Side chains at a nanobody interface with an ASCH domain

A phenylalanine on a loop of the target, an ASCH domain-containing protein, nestles against the framework of our starting nanobody. Beside it, the nanobody's CDR3 loop runs along a target strand. All structures here are computed, so every effect on binding is a prediction rather than a measurement.

Target sequence: MADLHLALKGEYFDAIKAGTKTEEYRLCTPYWMKRLASPFGLYDRIVLTRGYPHHDDADRRLVLPWQGYTIKQITHPHFGPDPVTVYAIGVRIDDMGHR

Starting nanobody: QVQLQESGGGLVQPGSSLRLSCAASGFTLGDYEMAWVRQAPGKGPEWVSSILWRSGKTWYATSVKGRFSISRDNPSKTLYLQMNSLRPEDSAVYYCARQGTPNTYVKSKYRGQGTQVTVSS

This is the structural model for those sequences.
Amino acid sequence: MADLHLALKGEYFDAIKAGTKTEEYRLCTPYWMKRLASPFGLYDRIVLTRGYPHHDDADRRLVLPWQGYTIKQITHPHFGPDPVTVYAIGVRIDDMGHR
Amino acid sequence: QVQLQESGGGLVQPGSSLRLSCAASGFTLGDYEMAWVRQAPGKGPEWVSSILWRSGKTWYATSVKGRFSISRDNPSKTLYLQMNSLRPEDSAVYYCARQGTPNTYVKSKYRGQGTQVTVSS
Repeated sequence: MADLHLALKGEYFDAIKAGTKTEEYRLCTPYWMKRLASPFGLYDRIVLTRGYPHHDDADRRLVLPWQGYTIKQITHPHFGPDPVTVYAIGVRIDDMGHR
Repeated sequence: QVQLQESGGGLVQPGSSLRLSCAASGFTLGDYEMAWVRQAPGKGPEWVSSILWRSGKTWYATSVKGRFSISRDNPSKTLYLQMNSLRPEDSAVYYCARQGTPNTYVKSKYRGQGTQVTVSS
């Protein structure tokens, strides 16, 4: 089975690790549609990294179970004044069986 | 129960056209992002096209843009893929897939049995 790998800016990685950020956004583009639109199975896990760490740097790597994604229209200053459509990928720490 | 049934495939010559249909039941077709995905023998799945819920905004893989057109008819609960100027590399089993929605995380895939398209060279 497969892992989805996402490299993140430090502030976003740190927020996910702290549990304050629960979704990671990617623009709905052909690239992301190709990666997320598999009818045969998606992923078992999502692997988040703080930037592009050396392969043995476990402190900058977070492995979560695959939680799925939803699709949202959002307005965010980073993307300009018009609404954009994003994939919202679940990155909740609580979904790791914390219950 | 969610069901998707693809039809309209066949054996055709290069340059031909086909229209694939996908009959949807168990959900409201216009509330979901829908996709066509294809798989050729010995290859992994390849995303072909998507259509967004409600607005109907569309996207295409580079390999098919300008030749294929995705559409849907919400009253008849049918998704379509119009395929023009078919090439041998378009030969694959084509699947209709239900993708995302703004209110529910997509964790499981939903697709039909697929329909075979064979373009002989």

Numbering is sequential along each chain, with no antibody scheme, and residues belong to the nanobody unless marked as the target's. Each variant is built on the current lead, initially the starting design, and compared with it.

1. The backbone of P102 in CDR3 hydrogen-bonds to target T70. What does P102D do? Result: predicted affinity falls sharply. The model finds no reliable pose, perhaps because proline's rigid ring was holding the loop in shape.

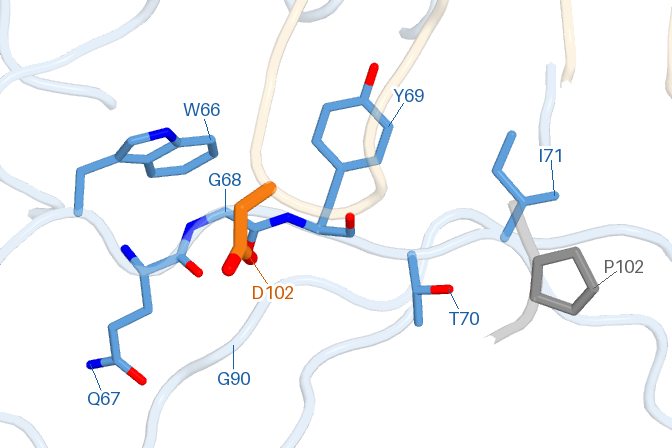
P102D laid onto the earlier pose near target Y69, T70 and I71, with the old side chain gray, the new one orange and target residues blue. Throughout, dashed lines are the polar contacts of just the one model drawn; some don't hold up in repeat predictions, and the text doesn't count them.

2. K109 in CDR3 rests against target P39. What happens when K109G removes its side chain? Result: the variant is predicted to bind far better and becomes the current lead. G109 makes a backbone-to-backbone hydrogen bond with target S38, and A97 now meets target P39. Glycine's small size and flexibility probably let the chains approach more closely.

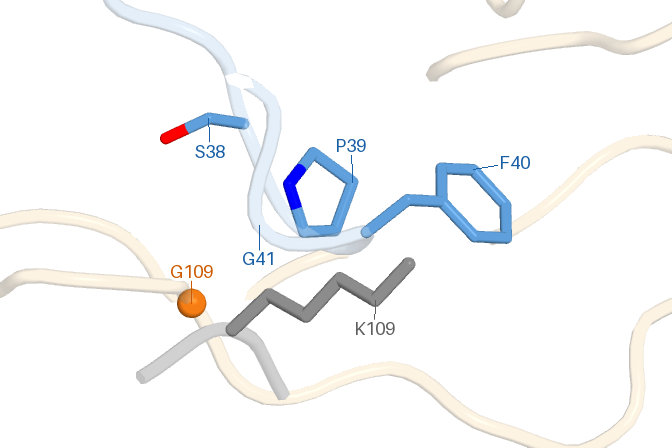
K109G beside target S38, P39, F40 and G41.

3. R54 in CDR2 only grazes target Q73. How does R54G fare? Result: it ranks about the same and is not kept. Glycine makes no lasting contact, suggesting that the arginine contributes little.

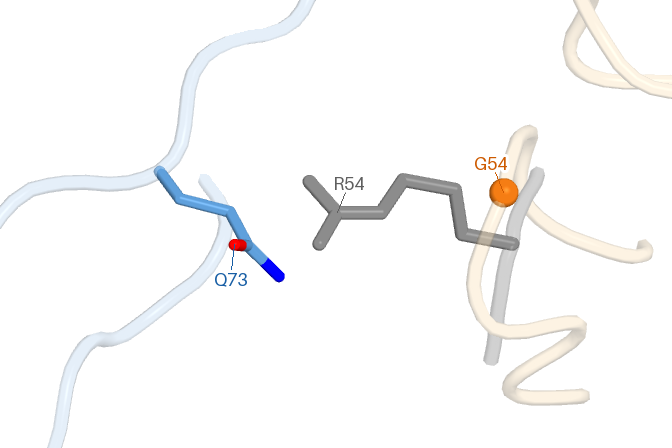
R54G beside target Q73.

4. A97 in CDR3 lies against target P39. What comes of enlarging it with A97V? Result: predicted affinity holds level, and the lead stays. Valine keeps the contact. Q99 gains hydrogen bonds to target L36 and Y69 while S108 and G109 lose theirs to target G41 and S38, changes that may cancel.

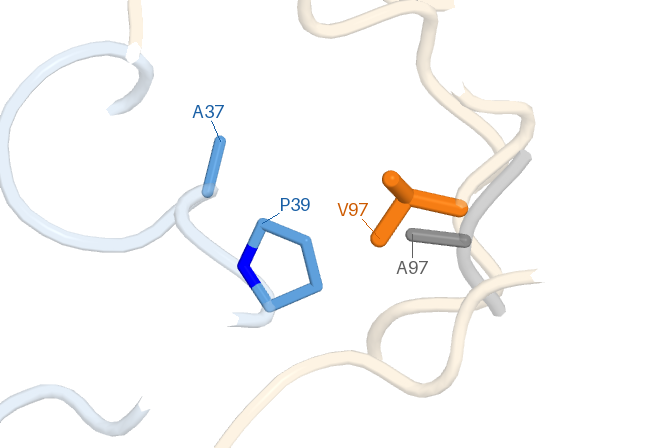
A97V beside target A37 and P39.

5. K107 in CDR3 lies along target W66 and Q67, its backbone hydrogen-bonded to the former. What about K107L? Result: the variant ranks far lower. No dependable pose emerges, and a branched hydrocarbon may be a poor substitute for lysine's flexible, charged chain.

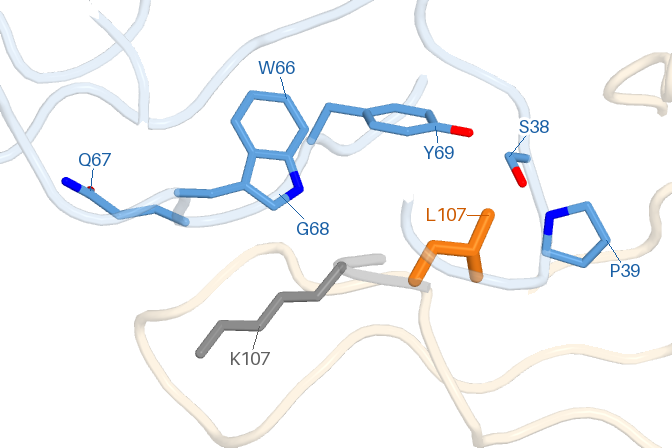
K107L near target W66, Q67 and G68.

6. T101 in CDR3 bonds through its backbone to target T70. Where does T101H land? Result: it ranks alongside the lead and is not adopted. Histidine's backbone pairs with that of target I71 instead. Because these are main-chain bonds, the side chain may matter little.

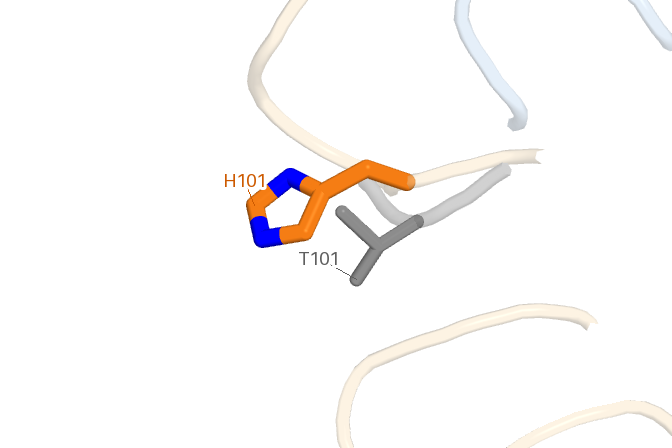
T101H, with no target residue close enough to be drawn.

7. Return to K107, against target W66 and Q67. What does the aromatic swap K107W bring? Result: it is predicted to bind far worse. Tryptophan keeps the local contacts, though G109 loses its bond to target S38. A97V lost that bond without penalty, so the contacts do not explain this drop.

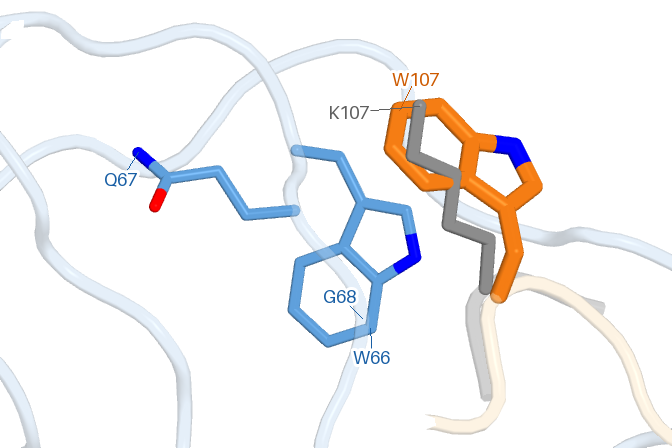
K107W beside target W66, Q67 and G68.

8. And if K107G leaves no side chain against target W66 and Q67? Result: predicted affinity falls, though less than with leucine or tryptophan. The backbone bond survives, but the packing goes, as does G109's bond to target S38. An ill-suited side chain may cost more here than a missing one.

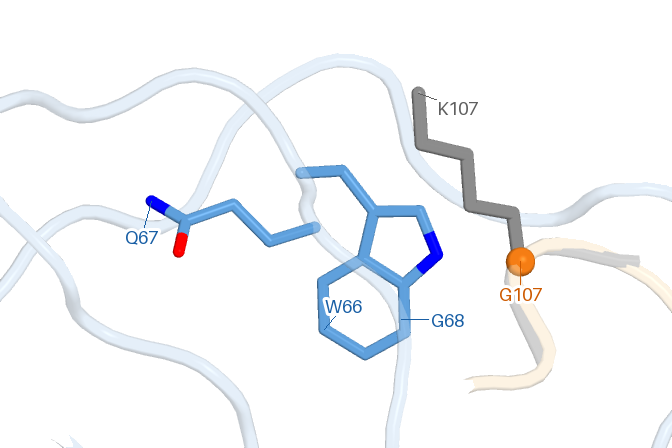
K107G beside target W66, Q67 and G68.

9. E33 in CDR1 touches target I71 and hydrogen-bonds to target Y87, while G100 in CDR3 skims target Y69 and I71. What follows from E33N with G100E? Result: the variant is much less likely to bind, by the model. The shorter N33 loses target Y87, and E100 gains no firm contact. Either the lost bond or a charged side chain replacing glycine could be responsible.

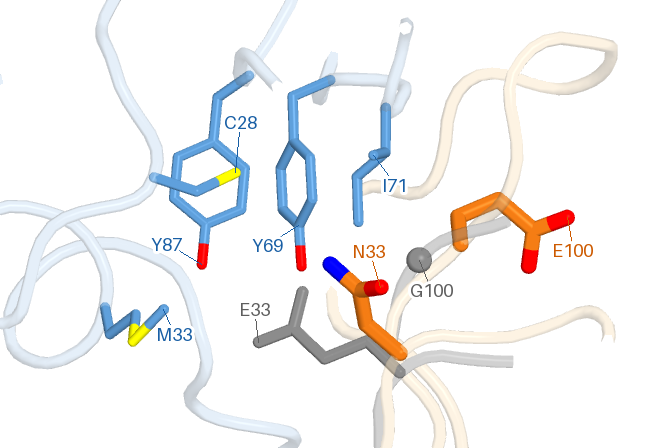
E33N and G100E near target Y69, I71 and Y87.

10. Take G100 again, close to target Y69 and I71, and K107, on target W66 and Q67. How do G100F and K107Q do together? Result: the pair ranks far lower. The model cannot place the nanobody reliably. Crowding at 100 and lost charge at 107 are both plausible causes.

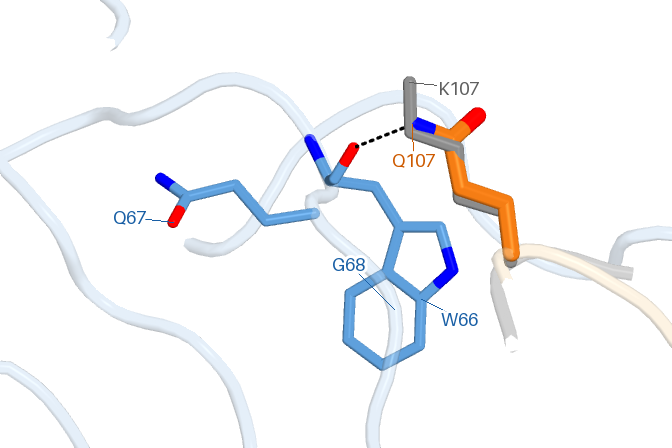
K107Q beside target W66, Q67 and G68.

11. W53 in CDR2 contacts target I71, and V106 in CDR3 pairs backbones with target Y69. What would you expect of W53H with V106Y? Result: predicted affinity falls. Both contacts persist, while G109's bond to target S38 goes. The contacts single out neither swap.

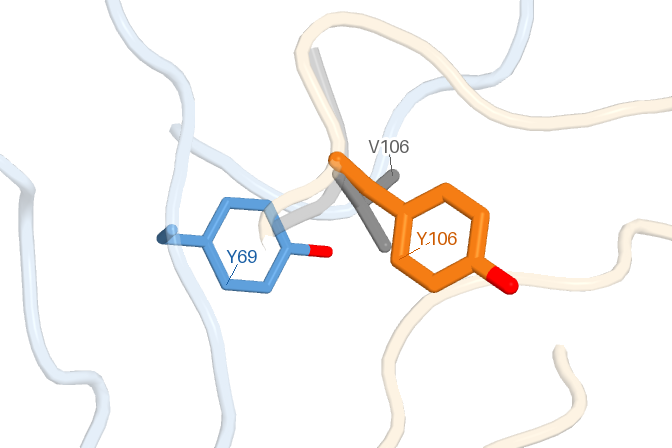
V106Y beside target Y69.

12. The backbone of N103 in CDR3 bonds to target T70, and that of V106 to target Y69. What if N103W accompanies V106Y? Result: this variant is predicted to bind worse. Y106 keeps its bond, but W103 only brushes target T70, and T104 loses its bond to that residue. The added bulk may shift the loop.

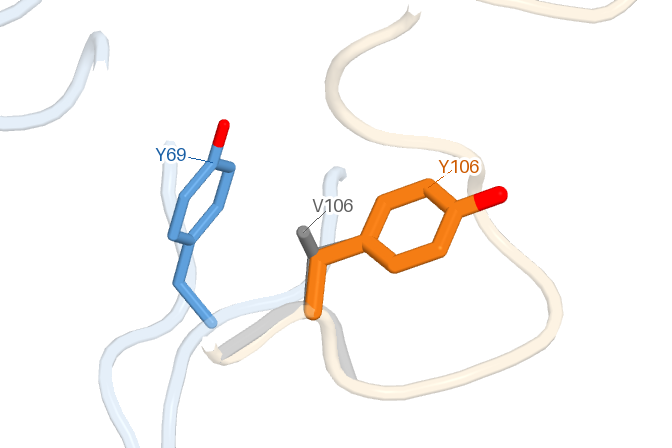
V106Y shown with target Y69.

13. T101 bonds to target T70, and K107 leans on target W66 and Q67. How does T101A with K107Y compare? Result: it ranks lower. Both backbone bonds remain, but tyrosine's packing shifts to target Q67 and G68. The earlier single swaps make losing lysine the likelier cause, although this pair cannot establish it.

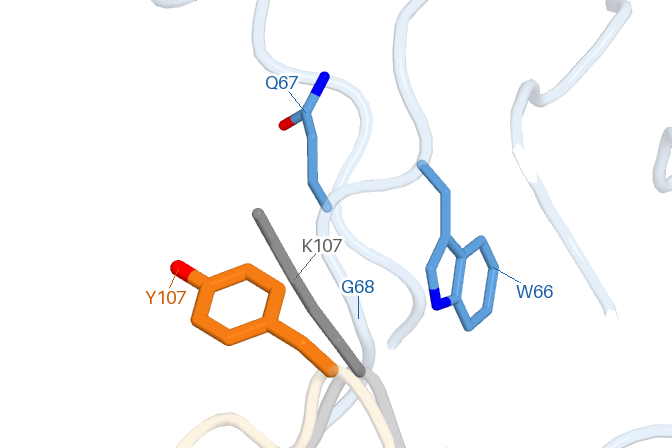
K107Y beside target W66, Q67 and G68.

14. T104 and V106 make backbone bonds to target T70 and Y69, respectively. What happens when T104D and V106R add charges? Result: binding is less likely, by the model. D104 keeps its bond, whereas R106 loses the pairing and merely grazes target Q67. CDR3 may sit less well along the strand.

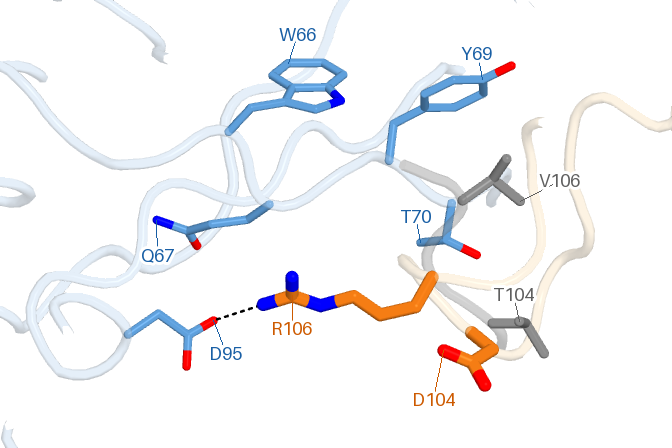
V106R and T104D near target Q67, Y69 and T70.

15. Y105 in CDR3 spreads over target Y69, T70 and G90 and hydrogen-bonds to target E23 and R92, while G109 bonds to target S38. What of Y105L with G109P? Result: predicted affinity falls. Leucine, lacking a hydroxyl, retains only target Y69 and T70. Proline touches target S38 and P39 but has no backbone NH to donate. Either loss could matter.

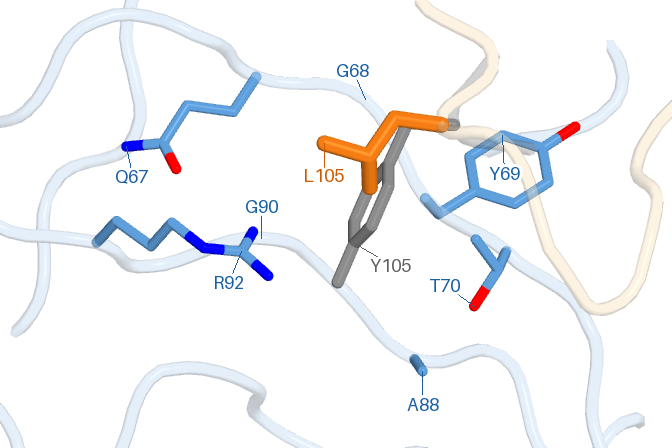
Y105L near target Y69, T70, G90 and R92.

16. W59 in CDR2 covers P30 and M33 on a target helix, and N103 bonds to target T70. Where do W59V and N103Q take us? Result: the variant is predicted to bind better, and both swaps enter the current lead. Valine keeps the helix contacts, while Q103 scarcely reaches target T70 and G109's bond to target S38 drops out. L52 gains target C28, and T101 pairs backbones with target I71. A smaller residue at 59 may let its neighbors settle, but neither swap is tested alone.

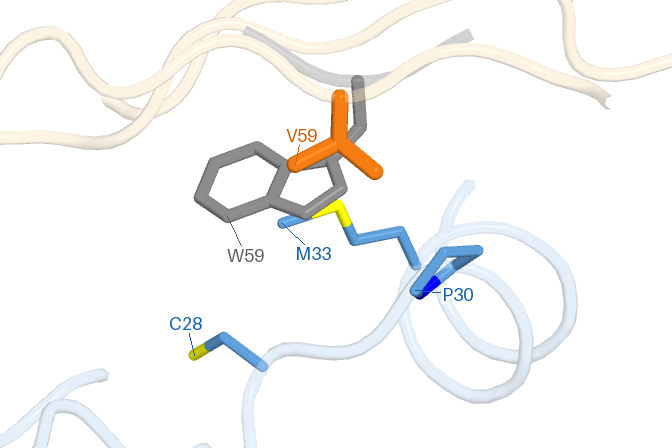
W59V beside target C28, P30 and M33.

17. Q99 in CDR3 touches target A37. What is the effect of Q99V? Result: predicted affinity rises, making this the current lead. Valine fits against target A37 and S38, its backbone bonds to target Y69, and P102 now meets target I71. A compact, nonpolar side chain probably suits this space between the target's loop and strand.

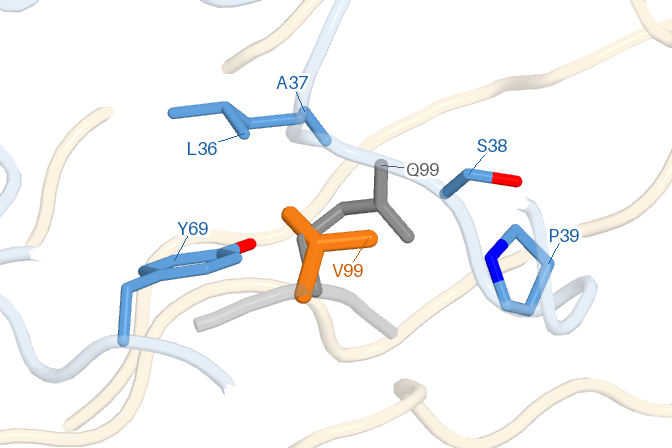
Q99V near target A37, S38 and Y69.

18. V59 sits on target P30 and M33. What does the extra carbon of V59I do? Result: the rank is essentially unchanged, and valine stays. Isoleucine touches the same pair, so either branched side chain seems adequate.

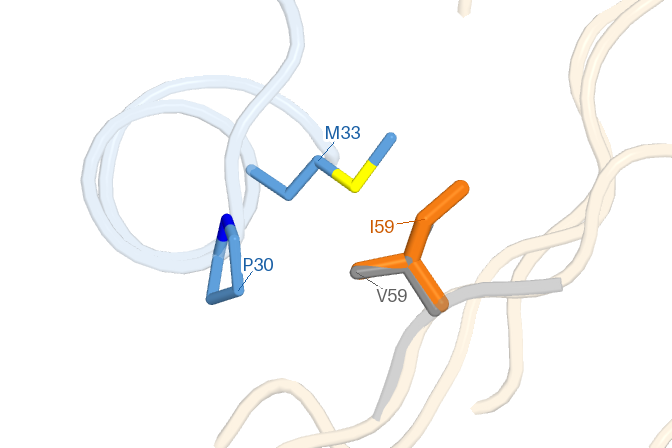
V59I beside target P30 and M33.

19. Y105 hydrogen-bonds to target E23 and covers target Y69, T70 and G90, while S108 skims the target loop from S38 to G41. How does Y105L fare with S108R? Result: the variant ranks lower. Arginine rests on target G41, but leucine loses target E23, and T101 and Q103 lose their bonds to target T70. Both Y105L variants point toward a role for tyrosine, though neither isolates it.

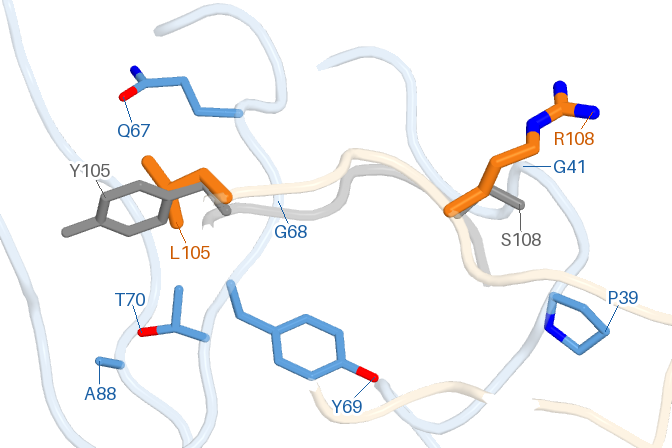
Y105L and S108R near target G41, Y69 and T70.

The best design overall is variant 17, which carries W59V, Q99V, N103Q and K109G and is predicted to bind far better than the start. Its modelled interface is confident and includes the bond between G109 and target S38, which comes and goes across the series.

Final sequence: QVQLQESGGGLVQPGSSLRLSCAASGFTLGDYEMAWVRQAPGKGPEWVSSILWRSGKTVYATSVKGRFSISRDNPSKTLYLQMNSLRPEDSAVYYCARVGTPQTYVKSGYRGQGTQVTVSS

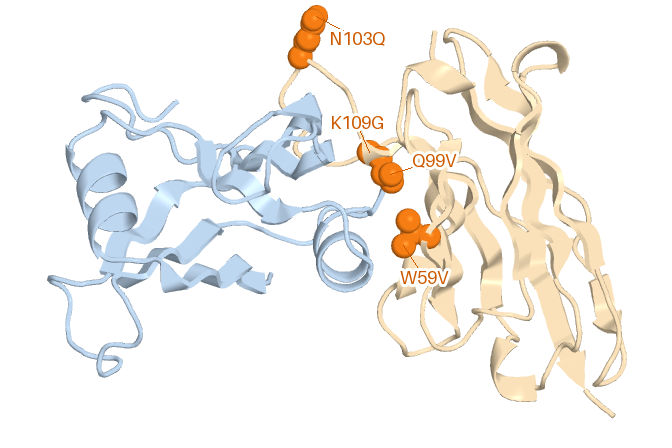
The whole final complex, with the target pale blue, the nanobody pale orange and side chains that differ from the start as orange spheres.

So what does this target want? The predictions favor a CDR3 whose backbone follows the target strand from Y69 to I71, with proline at 102, valine at 106 and lysine at 107. They favor glycine at 109 and a compact valine at 99 beside the target loop, and probably tyrosine at 105 to reach target E23.

Around that core, framework residues V37, P45, Y95 and R111 enclose target F40, and E33 hydrogen-bonds to target Y87. W47 and a modest hydrophobic residue at 59 cover the target helix. Positions 54, 97 and 101 tolerate the single swaps tried. The predictions argue against aspartate at 102 and against replacing K107 and, less certainly because those swaps came in pairs, against bulky or charged residues at 100 and 106.